# Fitting a nanobody to a TF-B3 domain-containing protein

The surface this nanobody covers is a short helix, flanked by a strand and several loops, on a TF-B3 domain-containing protein from Trifolium subterraneum.

Target sequence: MGSPTQTFSLRMQGGFMTGYIENQTLQKDFATYVRRSGYKSLRLFGRQGTEVICSVLIRNYPKKHATKIGEGWKDFIVVNLYAAGDILNFKFVNKEQSNVMRVYKV

Starting nanobody: QVQLQESGGGLVQAGGSLRLSCTVSGRTDGISLNGWFRQAAGKGREFVAAMHDFGTVIYHTDSVKGRFTISKDSAKNTMYLQMNSLKPEDTAVYYCAHISPDYSYTDESSSTNWGQGTQVTVSS

A model of the two together, with the target as the first chain:
Amino acid sequence: MGSPTQTFSLRMQGGFMTGYIENQTLQKDFATYVRRSGYKSLRLFGRQGTEVICSVLIRNYPKKHATKIGEGWKDFIVVNLYAAGDILNFKFVNKEQSNVMRVYKV
Amino acid sequence: QVQLQESGGGLVQAGGSLRLSCTVSGRTDGISLNGWFRQAAGKGREFVAAMHDFGTVIYHTDSVKGRFTISKDSAKNTMYLQMNSLKPEDTAVYYCAHISPDYSYTDESSSTNWGQGTQVTVSS
């Protein structure tokens, strides 16, 4: 029996002075789910079906907990022509535990 | 500054082949993504294919996978898009793009350098 389908929303971040897009910090529920699932990477699919494999970055020391989509995120943004401020929905696509997500721009 | 000079567009029969070229020059810091986008009349620009400067990571959109191949000749600083089994729906203006690893605080236009585009027309 697979887990229920999980869907998460986030707003793409950009720095005020630099517009930095190297990685994306996940929100509490999304971050918690990814941490508990143990994923080392996420396989992201945009509307055009292009797969980009992105690393998962987890920081636990020194007591600041952050979970981010790391290496690969910039490529994913570029191939899908996303921009800072866009709202993206991430949906896990398999009924069994899987690191594959379909991503939609709202 | 990155400069892009592209060539190779034209008219071709359905089922035919065409190779696009893009010479990339100027300063590149870090790992950049270089690639091809296309825009059909009345539509938005869409992703076609891309690769990193080092050529170790390659992406293709599903509609061209198996038909189009992106490659690079580092000695000539030239990127290619080999287009085989062309279809009328591949008709578009094709743009060479260089996507910098540098900071951007706005949209893709501030971190992406575009060529002027080359028309590819596939007749049935």
């Amino acid at each position: 029996m697979g887990s229920p389908t999980q869907t998460f929303s986030l707003r793409m971040q950009g720095g005020f002075m630099t517009g930095y897009i190297e990685n994306q910090t996940l929100q509490k529920d999304f971050a918690t789910y990814v941490r508990r699932s143990g994923y080392k990477s996420l396989r992201l699919f945009g509307r055009q079906g292009t797969e980009v494999i992105c690393s998962v970055l987890i920081r636990n020391y020194p007591k600041k907990h952050a979970t981010k989509i790391g290496e690969g995120w910039k490529d994913f943004i570029v191939v899908n022509l996303y921009a800072a401020g866009d709202i993206l929905n991430f949906k896990f696509v398999n009924k069994e535990q899987s690191n594959v997500m379909r991503v939609y721009k709202v | 500054q990155v400069q892009l000079q592209e060539s190779g567009g034209g008219l071709v029969q359905a089922g035919g082949s065409l190779r696009l070229s893009c010479t990339v020059s100027g300063r590149t810091d870090g790992i950049s993504l270089n690639g091809w986008f296309r825009q059909a009349a009345g539509k938005g620009r869409e992703f076609v294919a891309a690769m990193h400067d080092f050529g170790t990571v390659i992406y293709h959109t599903d509609s061209v996978k198996g038909r189009f191949t992106i490659s690079k000749d580092s000695a000539k600083n030239t990127m290619y898009l080999q287009m085989n089994s062309l279809k009328p729906e591949d008709t578009a203006v094709y743009y060479c793009a260089h996507i910098s690893p540098d900071y951007s605080y706005t949209d893709e236009s501030s971190s992406t350098n575009w060529g002027q585009g080359t028309q590819v027309t596939v007749s049935s």

On the target, the helix presents the charged Lys74 and Asp75 beside the hydrophobic Ile77, Val78 and Val79. The strand runs from Gly49 to Val52, and the loops include Phe16, Ile21 and Leu81. Numbering is sequential along each chain and follows no antibody scheme.

All structures and effects on binding here are computational calls from a structure prediction model, and none is measured. Each step alters the incumbent, the best design so far. The first incumbent is the starting nanobody, which the model cannot place reliably on the target.

## Step 1: Positions 99, 101 and 104

Three substitutions enter the binder's CDR3 loop: isoleucine 99 to lysine, proline 101 to threonine and serine 104 to glutamate. Predicted affinity is diminished versus the incumbent.

The loop gains two charges and loses a rigid proline. Neither design docks convincingly, so contacts cannot explain the decline. The starting sequence stays.

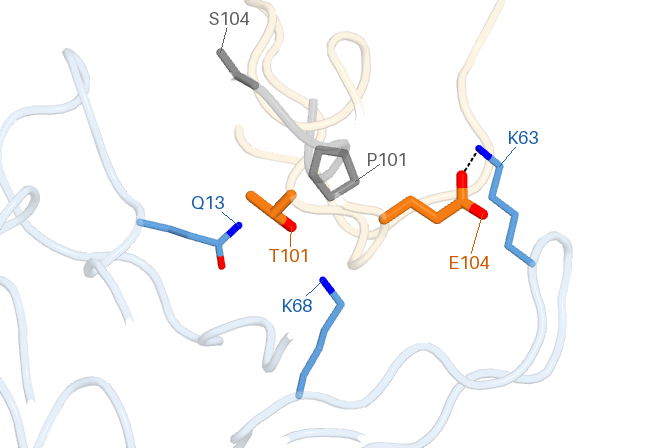
Serine 104 to glutamate and proline 101 to threonine near target Gln13, Lys63 and Lys68, with the old binder laid onto the new pose (old side chains gray, new ones orange, target residues blue). The close-ups each come from a single predicted structure, whose polar contacts are dashed; only those that persist from model to model count as bonds in the text.

## Step 2: Positions 33, 105 and 106

The substitutions are leucine 33 to tyrosine in CDR1, with tyrosine 105 to leucine and threonine 106 to asparagine in CDR3. Predicted affinity stands below that of the incumbent.

One loop gains an aromatic ring and the other loses one, but the placement remains too uncertain to say which change matters. All three are dropped.

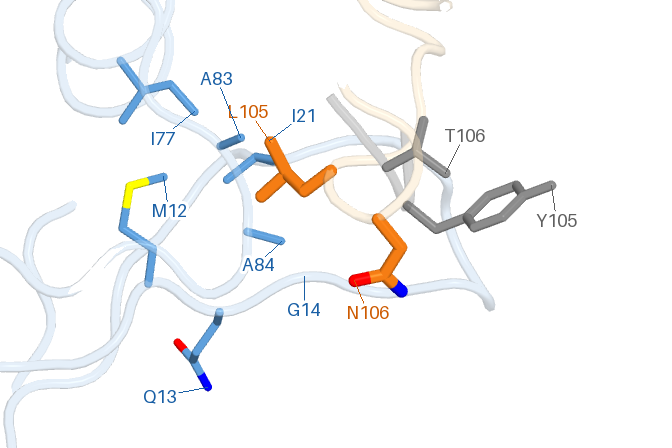
Tyrosine 105 to leucine and threonine 106 to asparagine, with target Gly14, Ile21 and Ile77 among the residues drawn.

## Step 3: Position 52

For the binder carrying histidine 52 to arginine in CDR2, the modelled association with the target is favored over the incumbent.

A defined pose now emerges, with Arg52 forming a salt bridge to Asp75 on the target helix. Histidine is shorter and mostly uncharged at neutral pH, so arginine's reach and steady positive charge probably supply an anchor that was missing. This design becomes the incumbent.

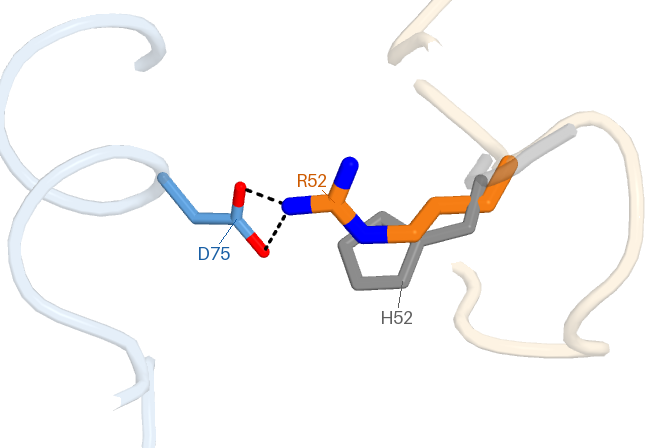
Histidine 52 to arginine, shown with target Asp75.

## Step 4: Position 102

Looking at aspartate 102 to alanine in CDR3, the predicted binding verdict is neutral.

Asp102 only grazes target Gly19, Tyr20 and Lys74, and alanine keeps just the light touch on Lys74. An acid near a lysine might look useful, but this one apparently contributes little. The incumbent stays.

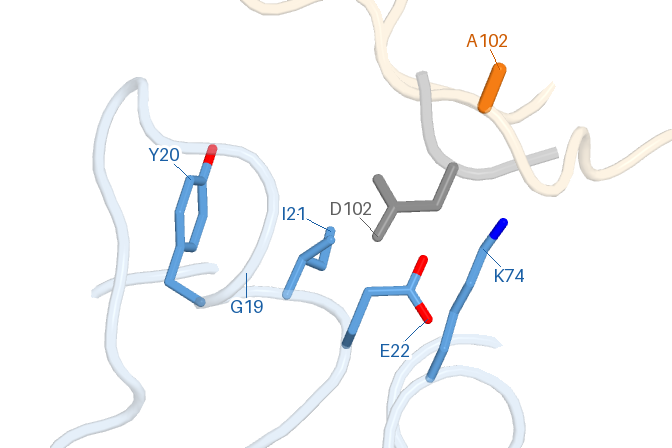
Aspartate 102 to alanine, with target Gly19, Tyr20 and Lys74 among the residues drawn.

## Step 5: Position 33

With leucine 33 to methionine in CDR1, the incumbent's predicted affinity is retained.

Leu33 rests against target Val78, while the longer, more flexible methionine reaches both Val78 and Asp75. Either hydrophobic side chain seems adequate against the helix, and the added contact brings no clear benefit. Leucine is kept.

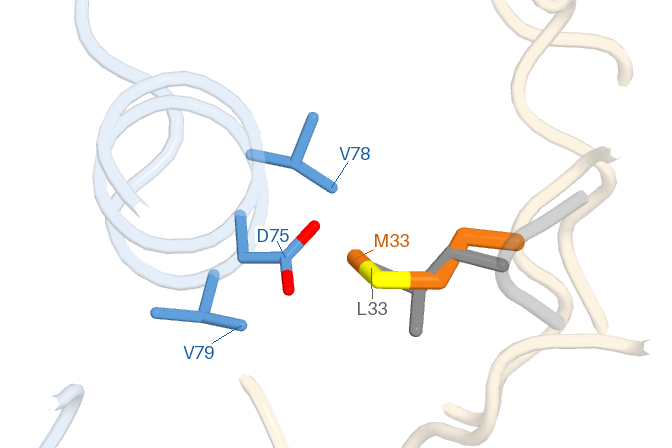
Leucine 33 to methionine beside target Asp75, Val78 and Val79.

## Step 6: Position 100

After serine 100 to threonine in CDR3, computed affinity stands level with that of the incumbent.

Both residues hydrogen-bond to target Lys74 through their backbone, which may be why an extra side-chain methyl matters little. The pose shifts and binder Leu33 meets target Asp75, but the substitution is not carried forward.

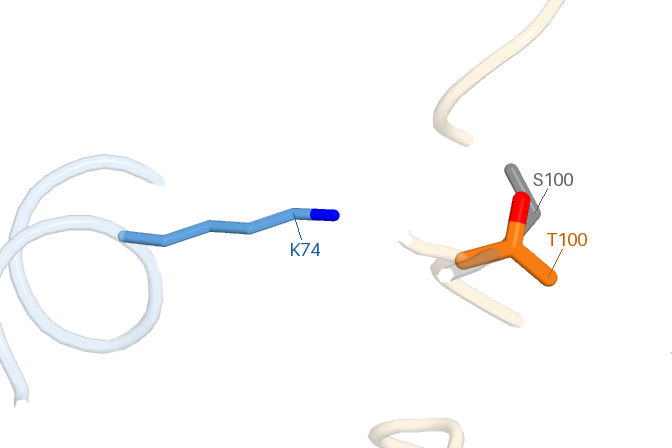
Serine 100 to threonine, shown with target Lys74.

## Step 7: Position 106

For the binder carrying threonine 106 to serine in CDR3, predicted association is on par with the incumbent.

Thr106 brushes target Thr18, and the smaller serine has no lasting contact. So faint an interaction appears dispensable. The incumbent is unchanged.

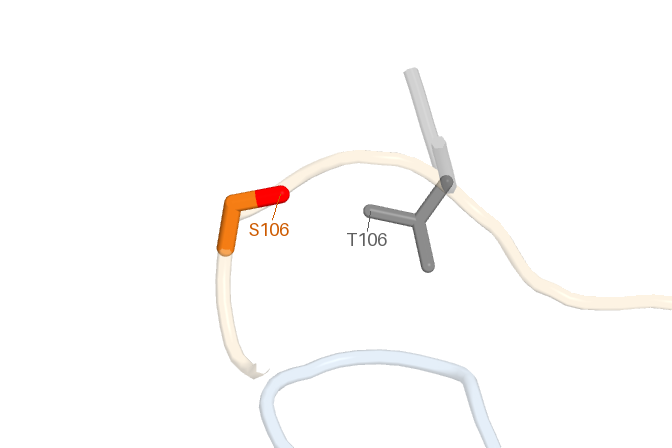
Threonine 106 to serine, with the old binder laid onto the new pose and no target residue close enough to draw.

## Step 8: Positions 99, 108 and 109

Looking at isoleucine 99 to leucine, glutamate 108 to arginine and serine 109 to glycine, all in CDR3, the predicted verdict is favorable.

Leu99 lies against target Val78 as isoleucine did, preserving a hydrophobic match. Position 108 reverses its charge but has no stable contact in either form. Gly109 lightly touches target Leu81, where serine had no steady partner. The pose also shifts, bringing binder Leu33 against target Asp75.

Glycine's flexibility or leucine's different branching may help the loop settle, but no substitution can be credited alone. All three enter the new incumbent.

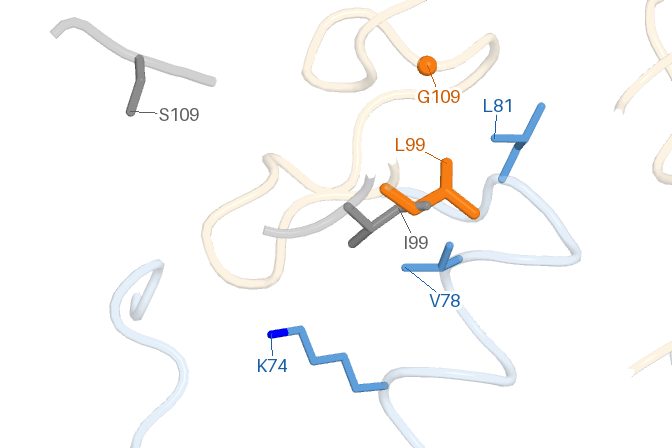
Isoleucine 99 to leucine and serine 109 to glycine, with target Lys74, Val78 and Leu81.

## Step 9: Positions 33, 59 and 100

This step combines leucine 33 to glutamate in CDR1, tyrosine 59 to aspartate in CDR2 and serine 100 to phenylalanine in CDR3. Predicted affinity is greatly diminished.

In the incumbent, Leu33 touches target Asp75, and Tyr59 lies against Val52 and Asp75 while hydrogen-bonding to the latter. Ser100 no longer has a steady partner. The variant loses its reliable placement. Two new acids near Asp75 could be repelled, though the lost ring at 59 or added bulk at 100 may also matter. None is kept.

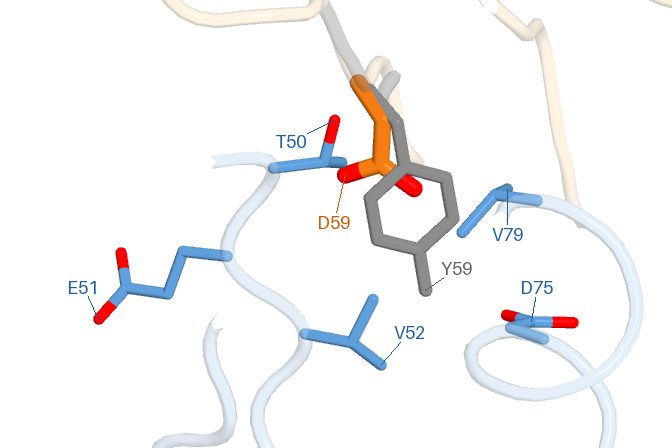
Tyrosine 59 to aspartate, laid onto the earlier design's pose, near target Thr50, Glu51, Val52, Asp75 and Val79.

## Step 10: Position 59

After tyrosine 59 to asparagine in CDR2, predicted affinity stands far below that of the incumbent.

Asn59 holds no contact with the target, giving up both the packing against Val52 and Asp75 and the hydrogen bond. Binder Ile58 moves against Asp75 without making up the loss. Asparagine can form hydrogen bonds, but it probably lacks the length and broad face needed to span strand and helix. Tyrosine stays.

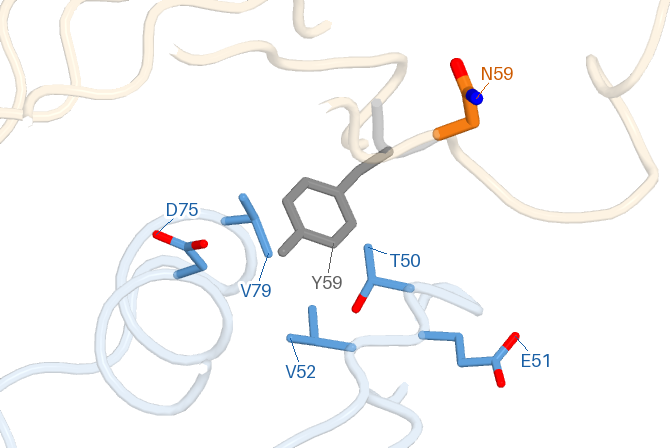
Tyrosine 59 to asparagine, with target Thr50, Glu51, Val52, Asp75 and Val79.

## Step 11: Positions 33, 59 and 108

For the binder carrying leucine 33 to arginine (CDR1), tyrosine 59 to isoleucine (CDR2) and arginine 108 to phenylalanine (CDR3), modelled association is strongly disfavored relative to the incumbent.

Leu33 and Tyr59 both contact target Asp75 beforehand, while Arg108 has no regular partner. Afterward the model finds no dependable pose, even with a new positive charge that might have paired with Asp75. Losing Tyr59 is a plausible cause, though it is not isolated here. The set is discarded.

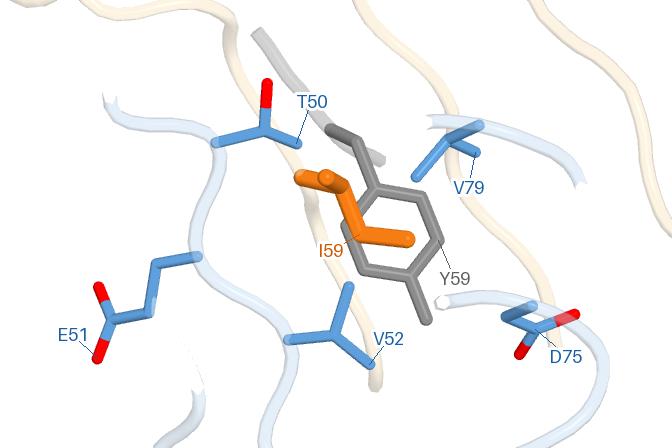
Tyrosine 59 to isoleucine, with target Thr50, Glu51, Val52, Asp75 and Val79.

## Step 12: Position 52

Looking at arginine 52 to asparagine in CDR2, the predicted verdict is strongly unfavorable.

Short, neutral asparagine cannot reproduce the salt bridge to target Asp75, and the whole placement becomes uncertain. Together with step 3, this suggests that the charge pair anchors the complex. Arginine stays.

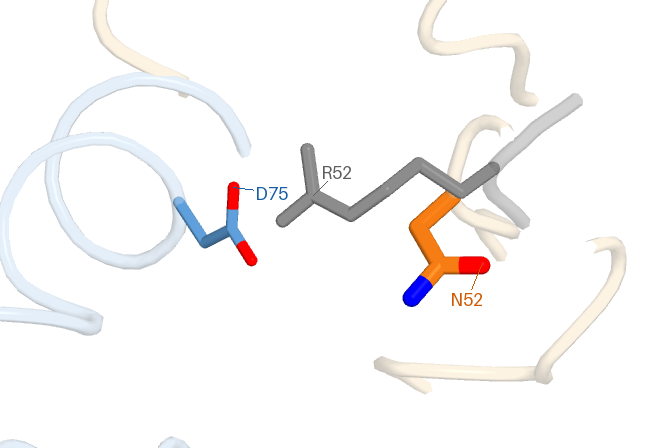
Arginine 52 to asparagine, laid onto the earlier design's pose, with target Asp75.

## Step 13: Position 106

Threonine 106 to serine in CDR3 returns, this time on the current incumbent. Predicted affinity is retained.

Neither residue holds a contact with the target. The pose shifts so that binder Ile31 meets target Lys74 and binder Tyr105 meets Gly14 and Gly15, showing that new contacts need not improve a prediction. Threonine is kept.

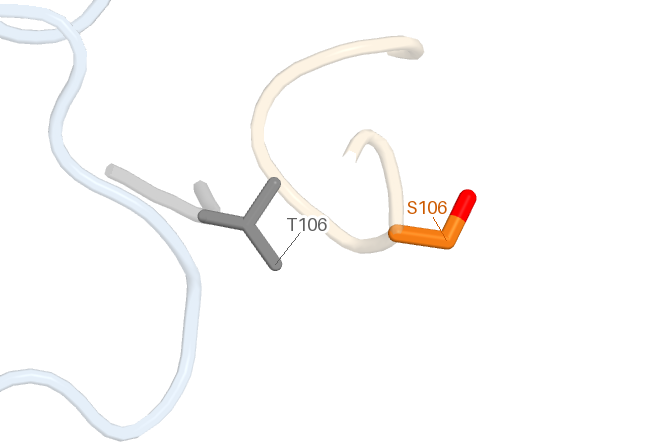
Threonine 106 to serine, with the old binder laid onto the new pose and no target residue within drawing range.

## Step 14: Position 105

After tyrosine 105 to valine in CDR3, expected affinity stands level with that of the incumbent.

Tyr105 only skims target Phe16. Valine loses that touch, while binder Ile31 gains contact with target Lys74. Unlike Tyr59, this ring seems to do little in the current pose. The incumbent stays.

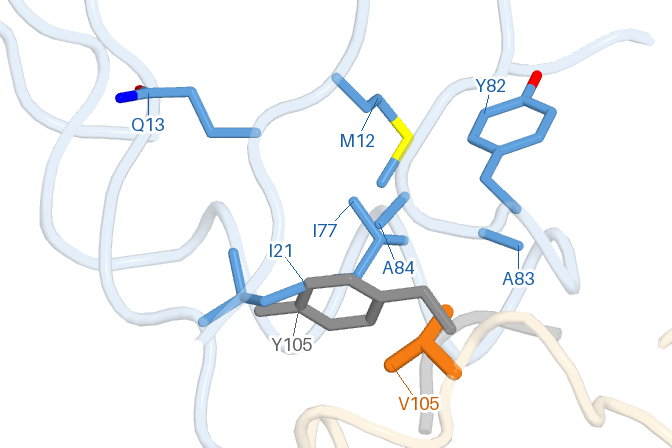
Tyrosine 105 to valine, with target Ile21, Ile77 and Tyr82 among the residues drawn.

## Step 15: Positions 52, 99 and 100

For the binder carrying arginine 52 to serine in CDR2, with leucine 99 to phenylalanine and serine 100 to tyrosine in CDR3, predicted association is heavily disfavored.

Serine cannot form the salt bridge to target Asp75. Large rings replace Leu99, which sat against Val78, and Ser100, which had no stable contact. No trustworthy pose remains. Given step 12, losing arginine could be enough, so the rings cannot be judged separately. All three are dropped.

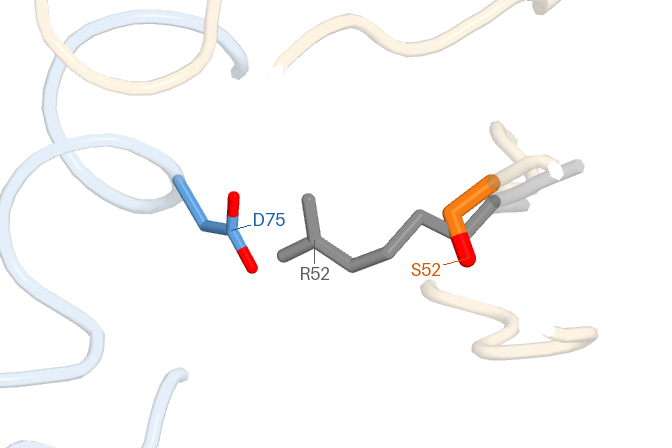
Arginine 52 to serine, laid onto the earlier design's pose, with target Asp75.

## Step 16: Positions 59, 101 and 103

Looking at tyrosine 59 to phenylalanine in CDR2, with proline 101 to threonine and tyrosine 103 to aspartate in CDR3, the computed verdict is strongly unfavorable.

Phenylalanine keeps the ring at 59 but lacks the hydroxyl for hydrogen bonding to target Asp75. In the incumbent, Pro101 grazes Gly19 and Lys74, and Tyr103 has no persistent contact. The variant cannot be placed reliably, which may reflect the missing hydroxyl, a changed CDR3 shape or both. The incumbent stays.

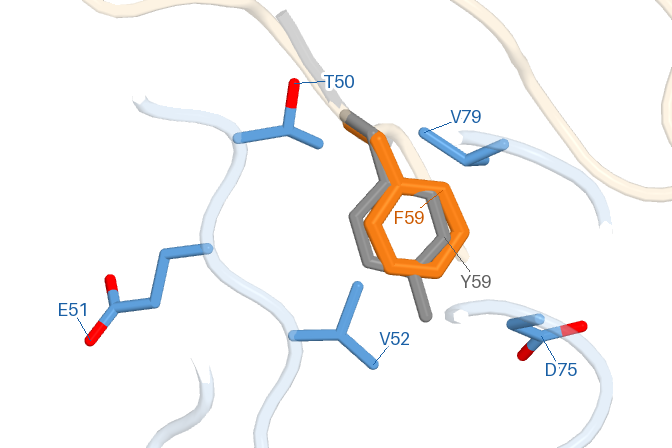
Tyrosine 59 to phenylalanine, with target Thr50, Glu51, Val52, Asp75 and Val79.

## Step 17: Position 110

With serine 110 to proline in CDR3, predicted affinity is improved over the incumbent.

Ser110 has no steady partner, whereas Pro110 nestles against target Ile21, Ile77 and Val78. Its nonpolar ring suits this hydrophobic patch, and its rigidity may also organize the loop. As the pose shifts, binder Pro101 forms a backbone-to-backbone hydrogen bond with Ile21, Tyr103 settles against Gly14, and Ile31 meets Lys74. The substitution is kept.

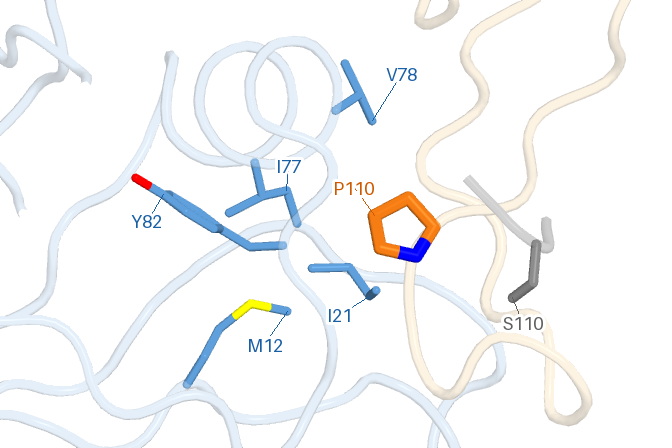
Serine 110 to proline, with the old binder laid onto the new pose, beside target Met12, Ile21, Ile77, Val78 and Tyr82.

## The resulting design

The best design overall comes from step 17 and carries Arg52, Leu99, Arg108, Gly109 and Pro110. It is predicted to bind far better than the starting nanobody, and its interface is modelled with confidence.

Final nanobody: QVQLQESGGGLVQAGGSLRLSCTVSGRTDGISLNGWFRQAAGKGREFVAAMRDFGTVIYHTDSVKGRFTISKDSAKNTMYLQMNSLKPEDTAVYYCAHLSPDYSYTDRGPSTNWGQGTQVTVSS

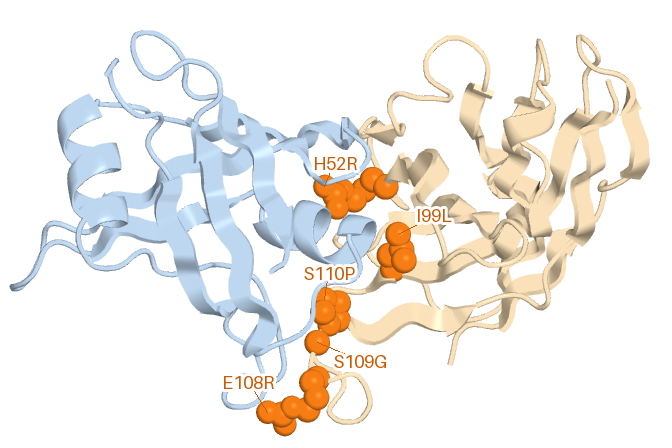
The whole final complex, with the target pale blue, the binder pale orange and the side chains that differ from the start as orange spheres.

## What this target wants from a binder

The predictions favor a binder built around target Asp75. Binder position 52 calls for a long, positive side chain, and arginine serves even with the target's like-charged Lys74 nearby. Position 59 favors tyrosine, which lies across Val52 and Asp75 and hydrogen-bonds to the acid.

The neighboring hydrophobic surface favors compact nonpolar residues: proline at 110 against Ile21, Ile77 and Val78, and leucine at 99 against Val78. At position 33, leucine and methionine perform alike beside the helix.

Other contacts appear in the final model without being shown to be essential. Binder Phe37, Phe47 and Trp114, all in the framework, together cover target Thr50, Val79 and Leu81. In CDR3, Tyr103 and Tyr105 lie against Phe16, while Pro101, Tyr103 and Arg108 make backbone hydrogen bonds to Ile21, Gly19 and Ala84, respectively. The single substitutions at 100, 102, 105 and 106 are neutral, though all precede this pose.

Above all, the predictions argue against short, neutral replacements for Arg52 or Tyr59. Charges at 33 and large rings at 99 or 100 also deserve caution, but they appear only in combinations that remove one of those two anchors.